# A nanobody against a Collinsella winged helix-turn-helix protein

An asparagine near the C-terminus was the most distinctive residue of this site on a winged helix-turn-helix domain-containing protein from Collinsella. In the starting model, the nanobody's CDR1 gathered around it, offering hydrogen bonds from its main chain. All structures here were computed, and each change in binding reflects how a prediction model rated that variant's interface, with nothing measured.

Target sequence: MHEWHLQATREAWHRASLETTYRELSDKDIEFLLAMPPDSGPSRVSEIAKRMGVASNYASQYKRRLLEDGVIGERGRGLVGFDIPAFREFLNEKAF

Starting nanobody: EVQLVESGGGLVQAGGSLRLSCVASGIGYNGYIMAWYRQPPGNERDWVATISSKIILYADSVKGRFTVSRDNAKNTLYLQMNSLEPEDTATYYCWDFLHQIWGQGTLVTVSS

A model of the two together, with the target as the first chain:
């Protein structure tokens, strides 16, 4: 089997996993992800909450869910970032 | 190579309106999540609004006064600014989520 066949199969399986994860996200989960600041570094959860128009403790429930799903990860005190590099590209595609 | 170019900035009296444009260029441009930011003189860049096909978010300070929209056929992001106040004075930037790039900015000055 050629290496490019294995790569294509791996990419299809990865894509299917992202699709499954995306379908389980609520509209508020997506809002959280879109409210993450544009910095290349970590995003501050308090700023995310502010952009969502919710209290910080309310935003933390979405943070917890997204952390458990592995979509984001902790980057220090009150900071999160994307753990799945392709998820930003995936979100952009799904916005259409 | 993807580029963002803002335009439409200028001097306007308080209470007035202004419409900003951000044209995205590049062969095969595919950035579908975009945002507006602004940087007041001597201050940090502040978030204004984010738009996708499903969700539009606004900063509290601009809700009800500003409207973001997009023309996908022209790859152009718009910001309609109404009831302008002197605190809206800033350089306005558009931002592309996918490519993580900024435009050059367009200056808006609101006089009292």
């Amino acid at each position: 089997m050629h290496e490019w066949h294995l790569q294509a199969t791996r990419e299809a399986w990865h894509r299917a996993s992202l699709e499954t994860t995306y379908r389980e996200l609520s509209d508020k989960d997506i809002e959280f992800l879109l409210a993450m600041p544009p910095d290349s570094g970590p995003s501050r959860v308090s700023e995310i909450a502010k952009r969502m128009g919710v209290a910080s403790n309310y935003a933390s429930q979405y943070k917890r869910r997204l952390l458990e799903d592995g979509v984001i990860g902790e980057r220090g005190r009150g900071l999160v970032g994307f753990d799945i590099p392709a998820f930003r590209e995936f979100l952009n595609e799904k916005a259409f | 190579e993807v580029q963002l170019v803002e335009s439409g900035g200028g001097l306007v009296q308080a209470g007035g309106s202004l419409r900003l444009s951000c044209v995205a260029s590049g062969i095969g441009y595919n950035g579908y999540i975009m945002a507006w930011y602004r940087q007041p003189p001597g201050n940090e860049r502040d978030w204004v609004a984010t738009i996708s096909s499903k969700i539009i978010l606004y900063a509290d300070s601009v809700k009800g006064r500003f409207t973001v929209s997009r023309d996908n056929a022209k790859n152009t992001l718009y910001l309609q600014m109404n009831s302008l106040e002197p605190e809206d004075t800033a350089t306005y930037y558009c931002w592309d989520f996918l490519h993580q790039i900024w435009g050059q900015g367009t200056l808006v000055t609101v006089s009292s």

Numbering runs sequentially along each chain, without an antibody scheme. The asparagine was the target's Asn92, on a helix that also carried Arg88 and Leu91. CDR3 lay against that helix, CDR2 reached another bearing Ile30, Glu31 and Leu34, and the framework covered the target's Pro38 and Arg51. Every substitution was made in the nanobody, starting from the reference, meaning the best design up to that point.

## The loops around the Asn92 helix

The first design combined Ser53 to Gly in CDR2 with Phe97 to Leu in CDR3, and the predicted effect was strongly negative. Ser53 had hydrogen-bonded to the backbone of the target's Ala95, while Phe97 had rested against its Phe82, Arg88 and Leu91. The variant could not be placed reliably. Either a looser CDR2 or the missing ring could have been responsible.

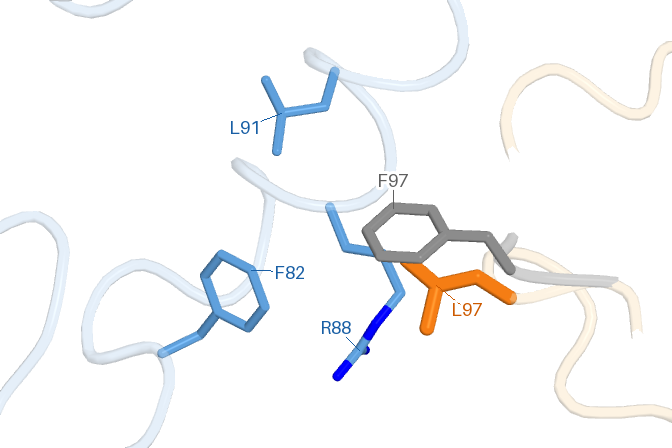
Phe97 to Leu, overlaid on the earlier pose near Phe82, Arg88 and Leu91, with the old side chain gray, the new one orange and target residues blue. Each close-up shows one of several predicted models, with close polar atoms joined by dashes; the discussion ignores those that don't recur across predictions.

Tyr32 to Phe in CDR1, together with Ser52 to Met in CDR2, had a positive predicted effect and became the reference. Phe32 kept the backbone hydrogen bond to the target's Asn92 and the packing on Asn92 and Phe96, and added Ala95. Ser52 had only grazed the target, whereas methionine reached its Ile30, Leu34, Leu91, Lys94 and Ala95. Meanwhile, the binder's Ser53 lost its hydrogen bonds and Ile55 left the target's Glu31. Neither substitution could be credited alone.

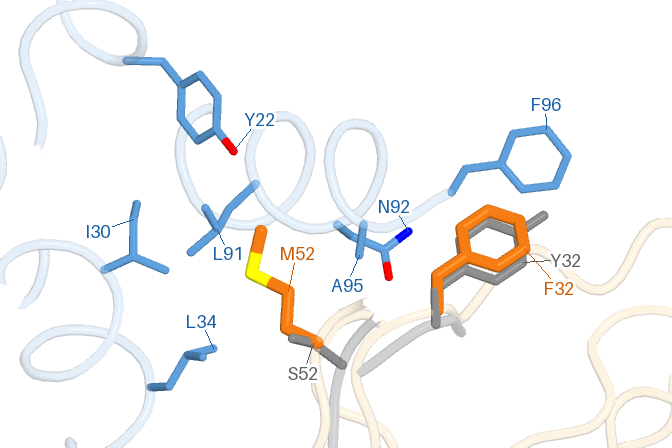
Tyr32 to Phe and Ser52 to Met, with target residues including Leu34, Leu91, Asn92 and Phe96.

Phe32 to Pro was strongly negative in the prediction, which produced no trustworthy complex. Proline lacks both an aromatic ring and an amide hydrogen, and it restricts the backbone, so it probably disturbed the stretch of CDR1 that held the target's Asn92.

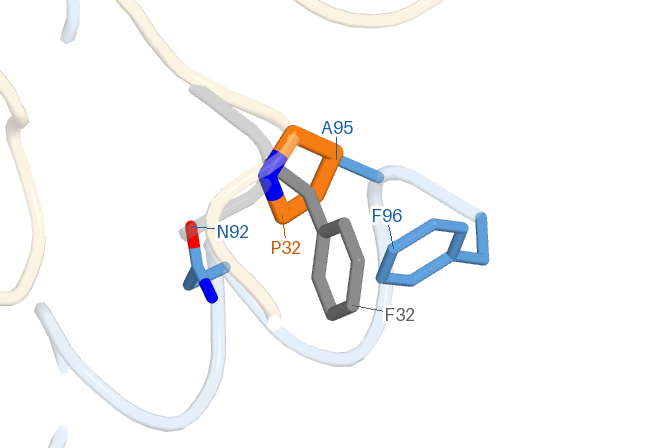
Phe32 to Pro beside the target's Asn92, Ala95 and Phe96.

## CDR2 and CDR3 on either side of Leu34

For Leu57 to Ile in CDR2, the predicted effect was negative. Both isomers packed against the target's Glu31, so the contacts did not explain the difference.

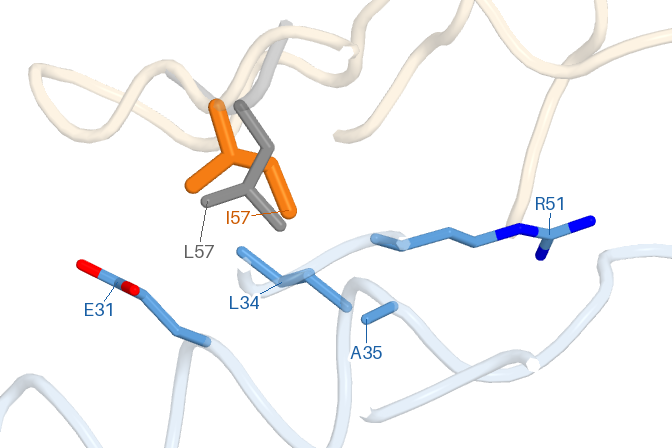
Leu57 to Ile near the target's Glu31, Leu34 and Ala35.

Phe97 to Trp gave a positive predicted effect and was carried forward. Tryptophan retained the contacts with the target's Phe82, Arg88 and Leu91, extended to Leu34, and added hydrogen bonding with Arg88, including to its backbone. An indole offers a broader face than a phenyl ring as well as an NH donor, which likely suited a hydrophobic patch edged by main chain.

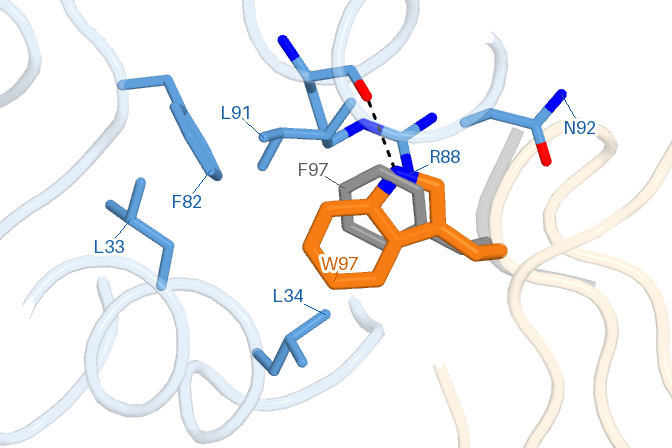
Phe97 to Trp among the target's Leu34, Phe82, Arg88 and Leu91.

With Lys54 to Trp in CDR2, the predicted effect was large and negative, and the model found no convincing pose. The lysine had made no consistent contact with the target, so lost contacts were no explanation. A bulky ring may have crowded the loop, or the charge may have mattered.

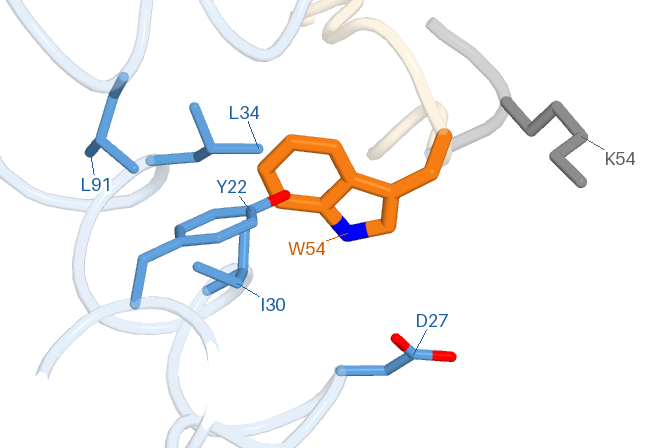
Lys54 to Trp, overlaid on the earlier pose near the target's Tyr22, Asp27 and Ile30.

Leu57 to Ser also had a strongly negative predicted effect. In this reference, leucine lay across the target's Glu31, Leu34 and Ala35, while serine only brushed Glu31. The binder's Tyr37 lost its hydrogen bond to the target's Arg51, Ile55 left Leu34, and Trp97 lost its bond to the Arg88 backbone, although Trp97 and Gln100 gained contacts with the target's Pro37. With the isoleucine result, this suggested that both leucine's nonpolar bulk and its shape helped seat the binder.

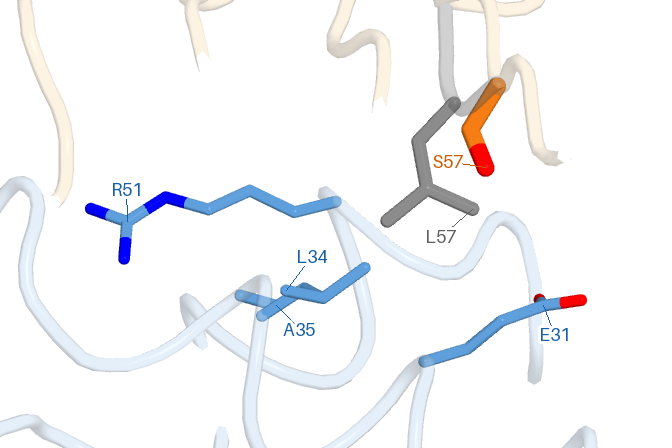
Leu57 to Ser near the target's Glu31, Leu34 and Ala35.

## CDR1 and the neighbouring hydrophobic surface

Pairing Phe32 to Leu with Ile33 to Leu was strongly negative for predicted binding and left the pose uncertain. Both original residues had hydrogen-bonded to the target's Asn92 through their backbones, and Ile33 had also packed on its Leu34, Leu91 and Ala95. Staying hydrophobic was not enough, though the two effects could not be separated.

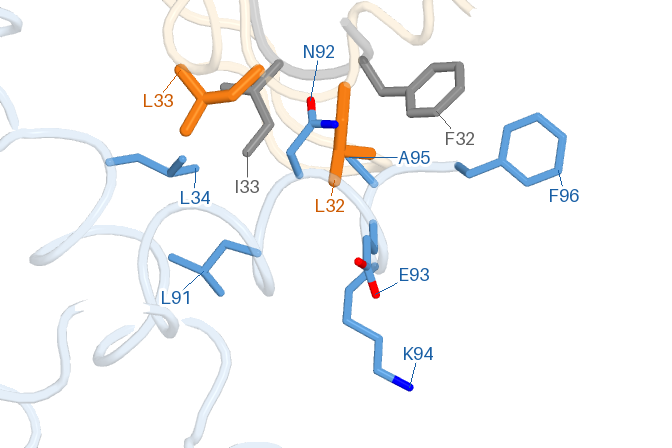
Phe32 to Leu and Ile33 to Leu, overlaid on the earlier pose near the target's Leu34, Leu91, Asn92 and Phe96.

The predicted effect of Phe32 to Ile was strongly negative as well. Isoleucine kept the backbone hydrogen bond and the same target neighbours, Asn92, Ala95 and Phe96, and the only loss was between the binder's Met52 and the target's Lys94. That hardly accounted for the drop. Perhaps a flat ring fitted the surface or supported the loop better than a branched chain.

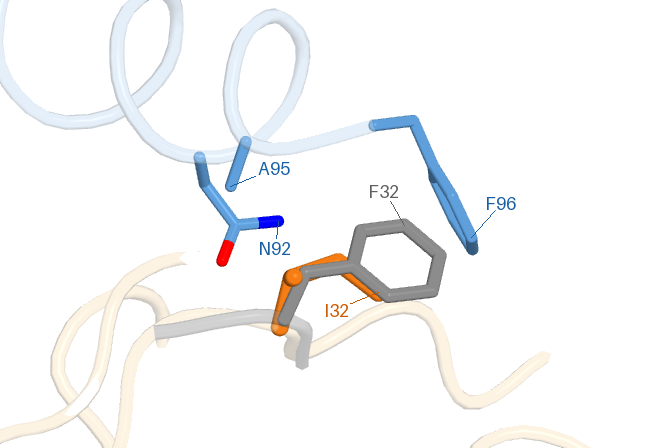
Phe32 to Ile beside the target's Asn92, Ala95 and Phe96.

Ile55 to Gly in CDR2, combined with Trp97 to Phe, had a large negative predicted effect, with no dependable pose. The pair removed the side chain covering the target's Ile30, Glu31 and Leu34, along with the indole that had reached Leu34 and bonded to Arg88.

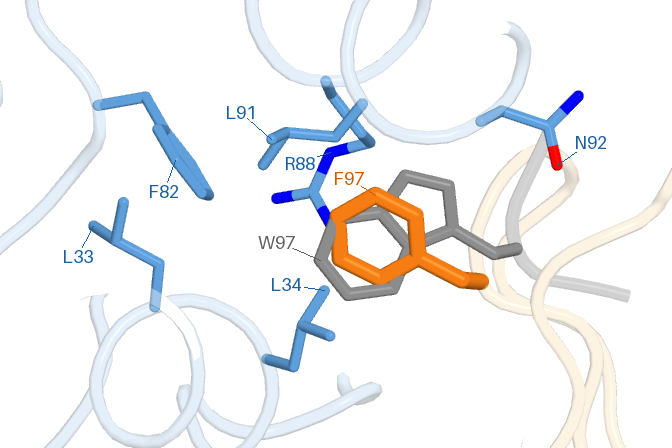
Trp97 to Phe among the target's Leu34, Phe82, Arg88 and Leu91.

Ile55 to Gly alone was again strongly negative in the prediction, and again the binder could not be placed. This substitution was therefore sufficient for a large loss even with Trp97 present. Glycine presumably left the target's Ile30 and Leu34 uncovered and made CDR2 more flexible.

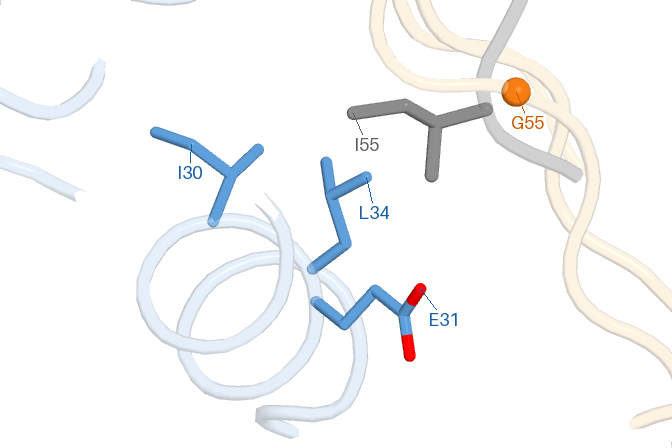
Ile55 to Gly, overlaid on the earlier pose near the target's Ile30, Glu31 and Leu34.

## The base of CDR2 and the adjoining CDR1

Met52 to Ser restored the starting residue, had a positive predicted effect, and gave the new reference. Methionine's packing on the target's Ile30, Leu34, Leu91, Lys94 and Ala95 shrank to a light touch on Leu34, and the binder's Ile33 lost contact with Ala95. The contacts did not explain the gain, but the smaller residue may have let the loops settle with less strain. The result also hinted that Phe32 had driven the earlier paired improvement, although Trp97 had arrived since.

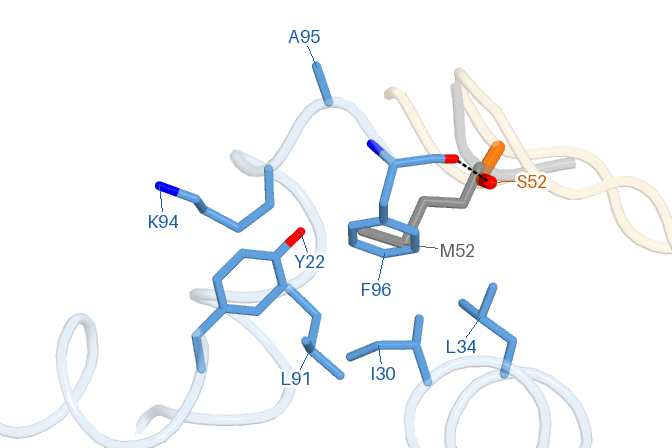
Met52 to Ser near the target's Ile30, Leu34, Leu91 and Ala95.

For Ile33 to Thr with Ser52 to Glu, the predicted effect was strongly negative, and no reliable complex emerged. Ile33 had packed on the target's Leu34, Leu91 and Asn92, with Ser52 just reaching Leu34. A hydroxyl and a charge were both plausible misfits on this largely nonpolar surface.

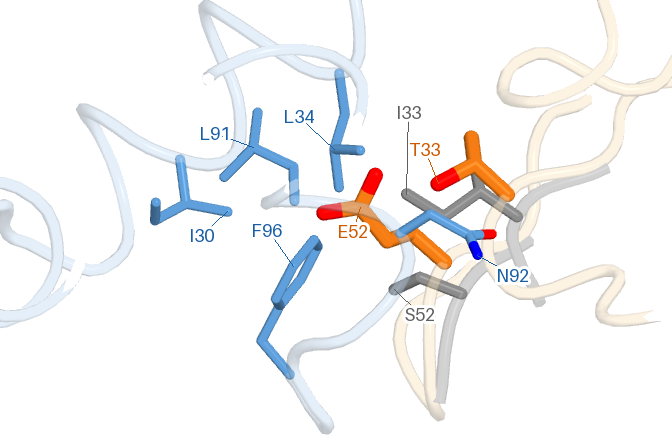
Ile33 to Thr and Ser52 to Glu, overlaid on the earlier pose near the target's Leu34, Leu91 and Asn92.

Ser52 to Thr added only a methyl group, yet its predicted effect was large and negative, with the pose unresolved. Serine's faint contact with the target's Leu34 offered little explanation. Since the larger methionine had been accommodated, branching next to the backbone was a likelier problem than size.

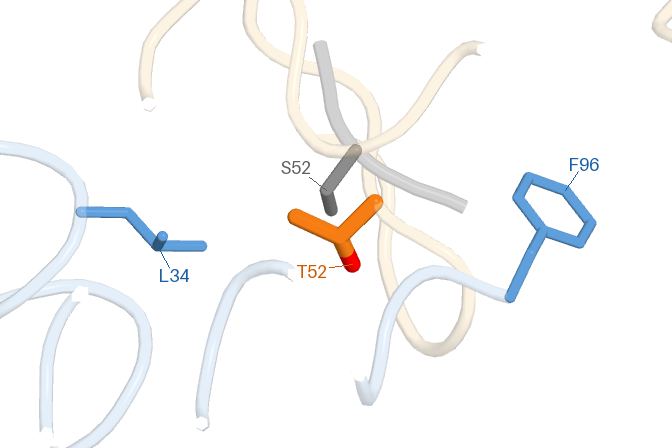
Ser52 to Thr near the target's Leu34 and Phe96.

Asn30 to Tyr with Phe32 to Leu, both in CDR1, came out strongly negative in the prediction and lacked a credible pose. Each original residue had made a backbone hydrogen bond to the target's Asn92, and such bonds depend on a loop shape that side chains can alter. The result fitted a preference for an aromatic residue at position 32, but the tyrosine at 30 could also have been responsible.

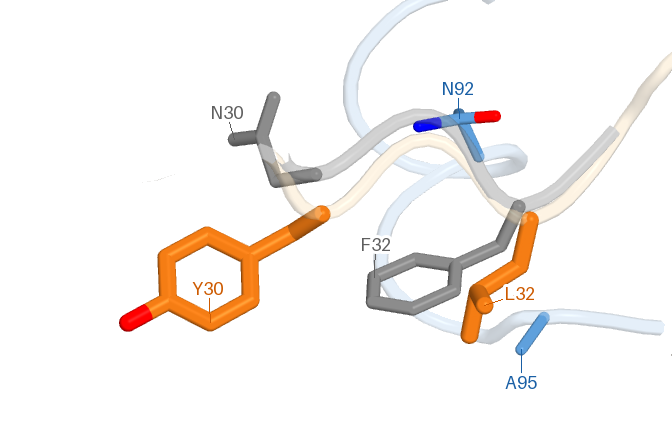
Asn30 to Tyr and Phe32 to Leu near the target's Asn92 and Ala95.

## The ends of CDR3, by Arg88 and Pro38

Gln100 to Thr had a negative predicted effect. Glutamine had packed against the target's Arg88 and hydrogen-bonded to it, while threonine scarcely reached it. Threonine is polar too, so the likely shortfall was length.

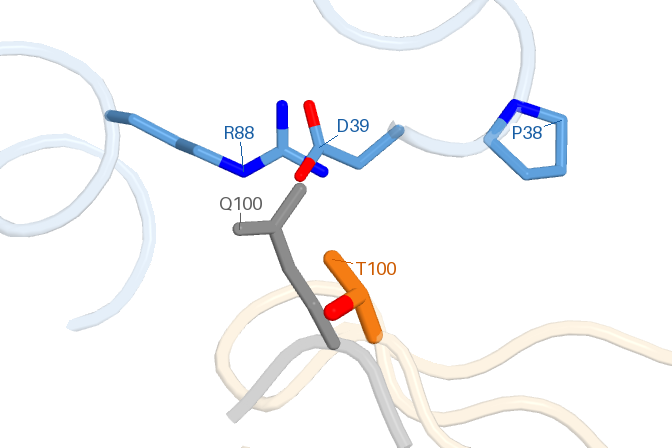
Gln100 to Thr near the target's Pro38, Asp39 and Arg88.

The predicted effect of Trp95 to Phe was strongly negative. Either ring packed on the target's Pro38, but the surroundings shifted. The binder's Ile33 lost the target's Leu91, and Trp97 moved onto Leu91 while giving up Leu34 and its own backbone hydrogen bond to Arg88. The larger ring may have braced CDR3 in position.

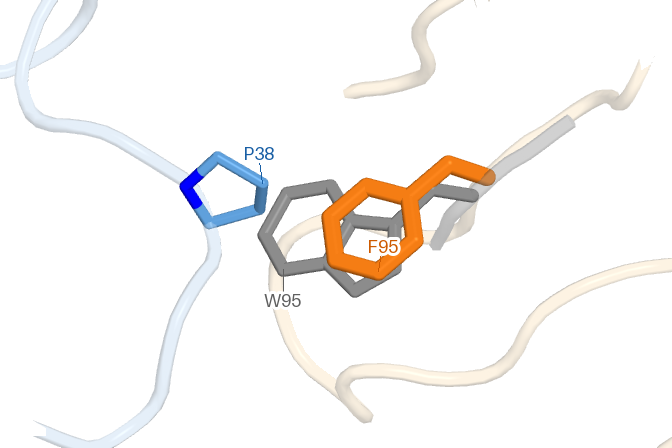
Trp95 to Phe against the target's Pro38.

## What the target wants from a binder

The best design was the reference obtained by restoring Ser52. It differed from the start only by Tyr32 to Phe and Phe97 to Trp, and its predicted binding was far better, with moderate confidence in the modelled interface.

Final nanobody: EVQLVESGGGLVQAGGSLRLSCVASGIGYNGFIMAWYRQPPGNERDWVATISSKIILYADSVKGRFTVSRDNAKNTLYLQMNSLEPEDTATYYCWDWLHQIWGQGTLVTVSS

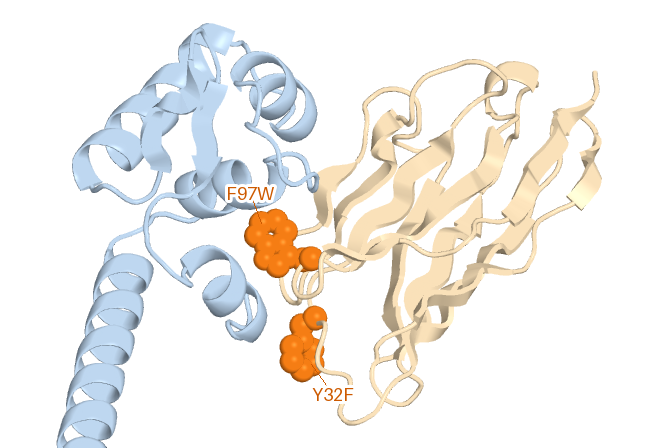
The whole final complex, with the target pale blue, the binder pale orange and the side chains that differ from the start as orange spheres.

The predictions favored a CDR1 that held the target's Asn92 through the backbones of Asn30, Phe32 and Ile33, with an aromatic ring at 32. They favored nonpolar cover for the target's Leu34 and its neighbours from the binder's Ile33, Ile55 and Leu57, and a small, unbranched serine at 52. In CDR3, they preferred tryptophan at 97 against the target's Phe82 and Arg88, tryptophan at 95 over Pro38, and a long polar glutamine at 100 to reach Arg88. The framework's Tyr37, Trp47 and Trp102 covered the target's Pro38 and Arg51 but were never varied.

The predictions disfavored proline or isoleucine at binder position 32, threonine at 52, tryptophan at 54, glycine at 55, isoleucine or serine at 57, and the smaller side chains tried at 95, 97 and 100. Side-chain shape appeared to count for more than extra contact, since methionine at 52 touched much more of the target than serine and was still predicted to bind less well.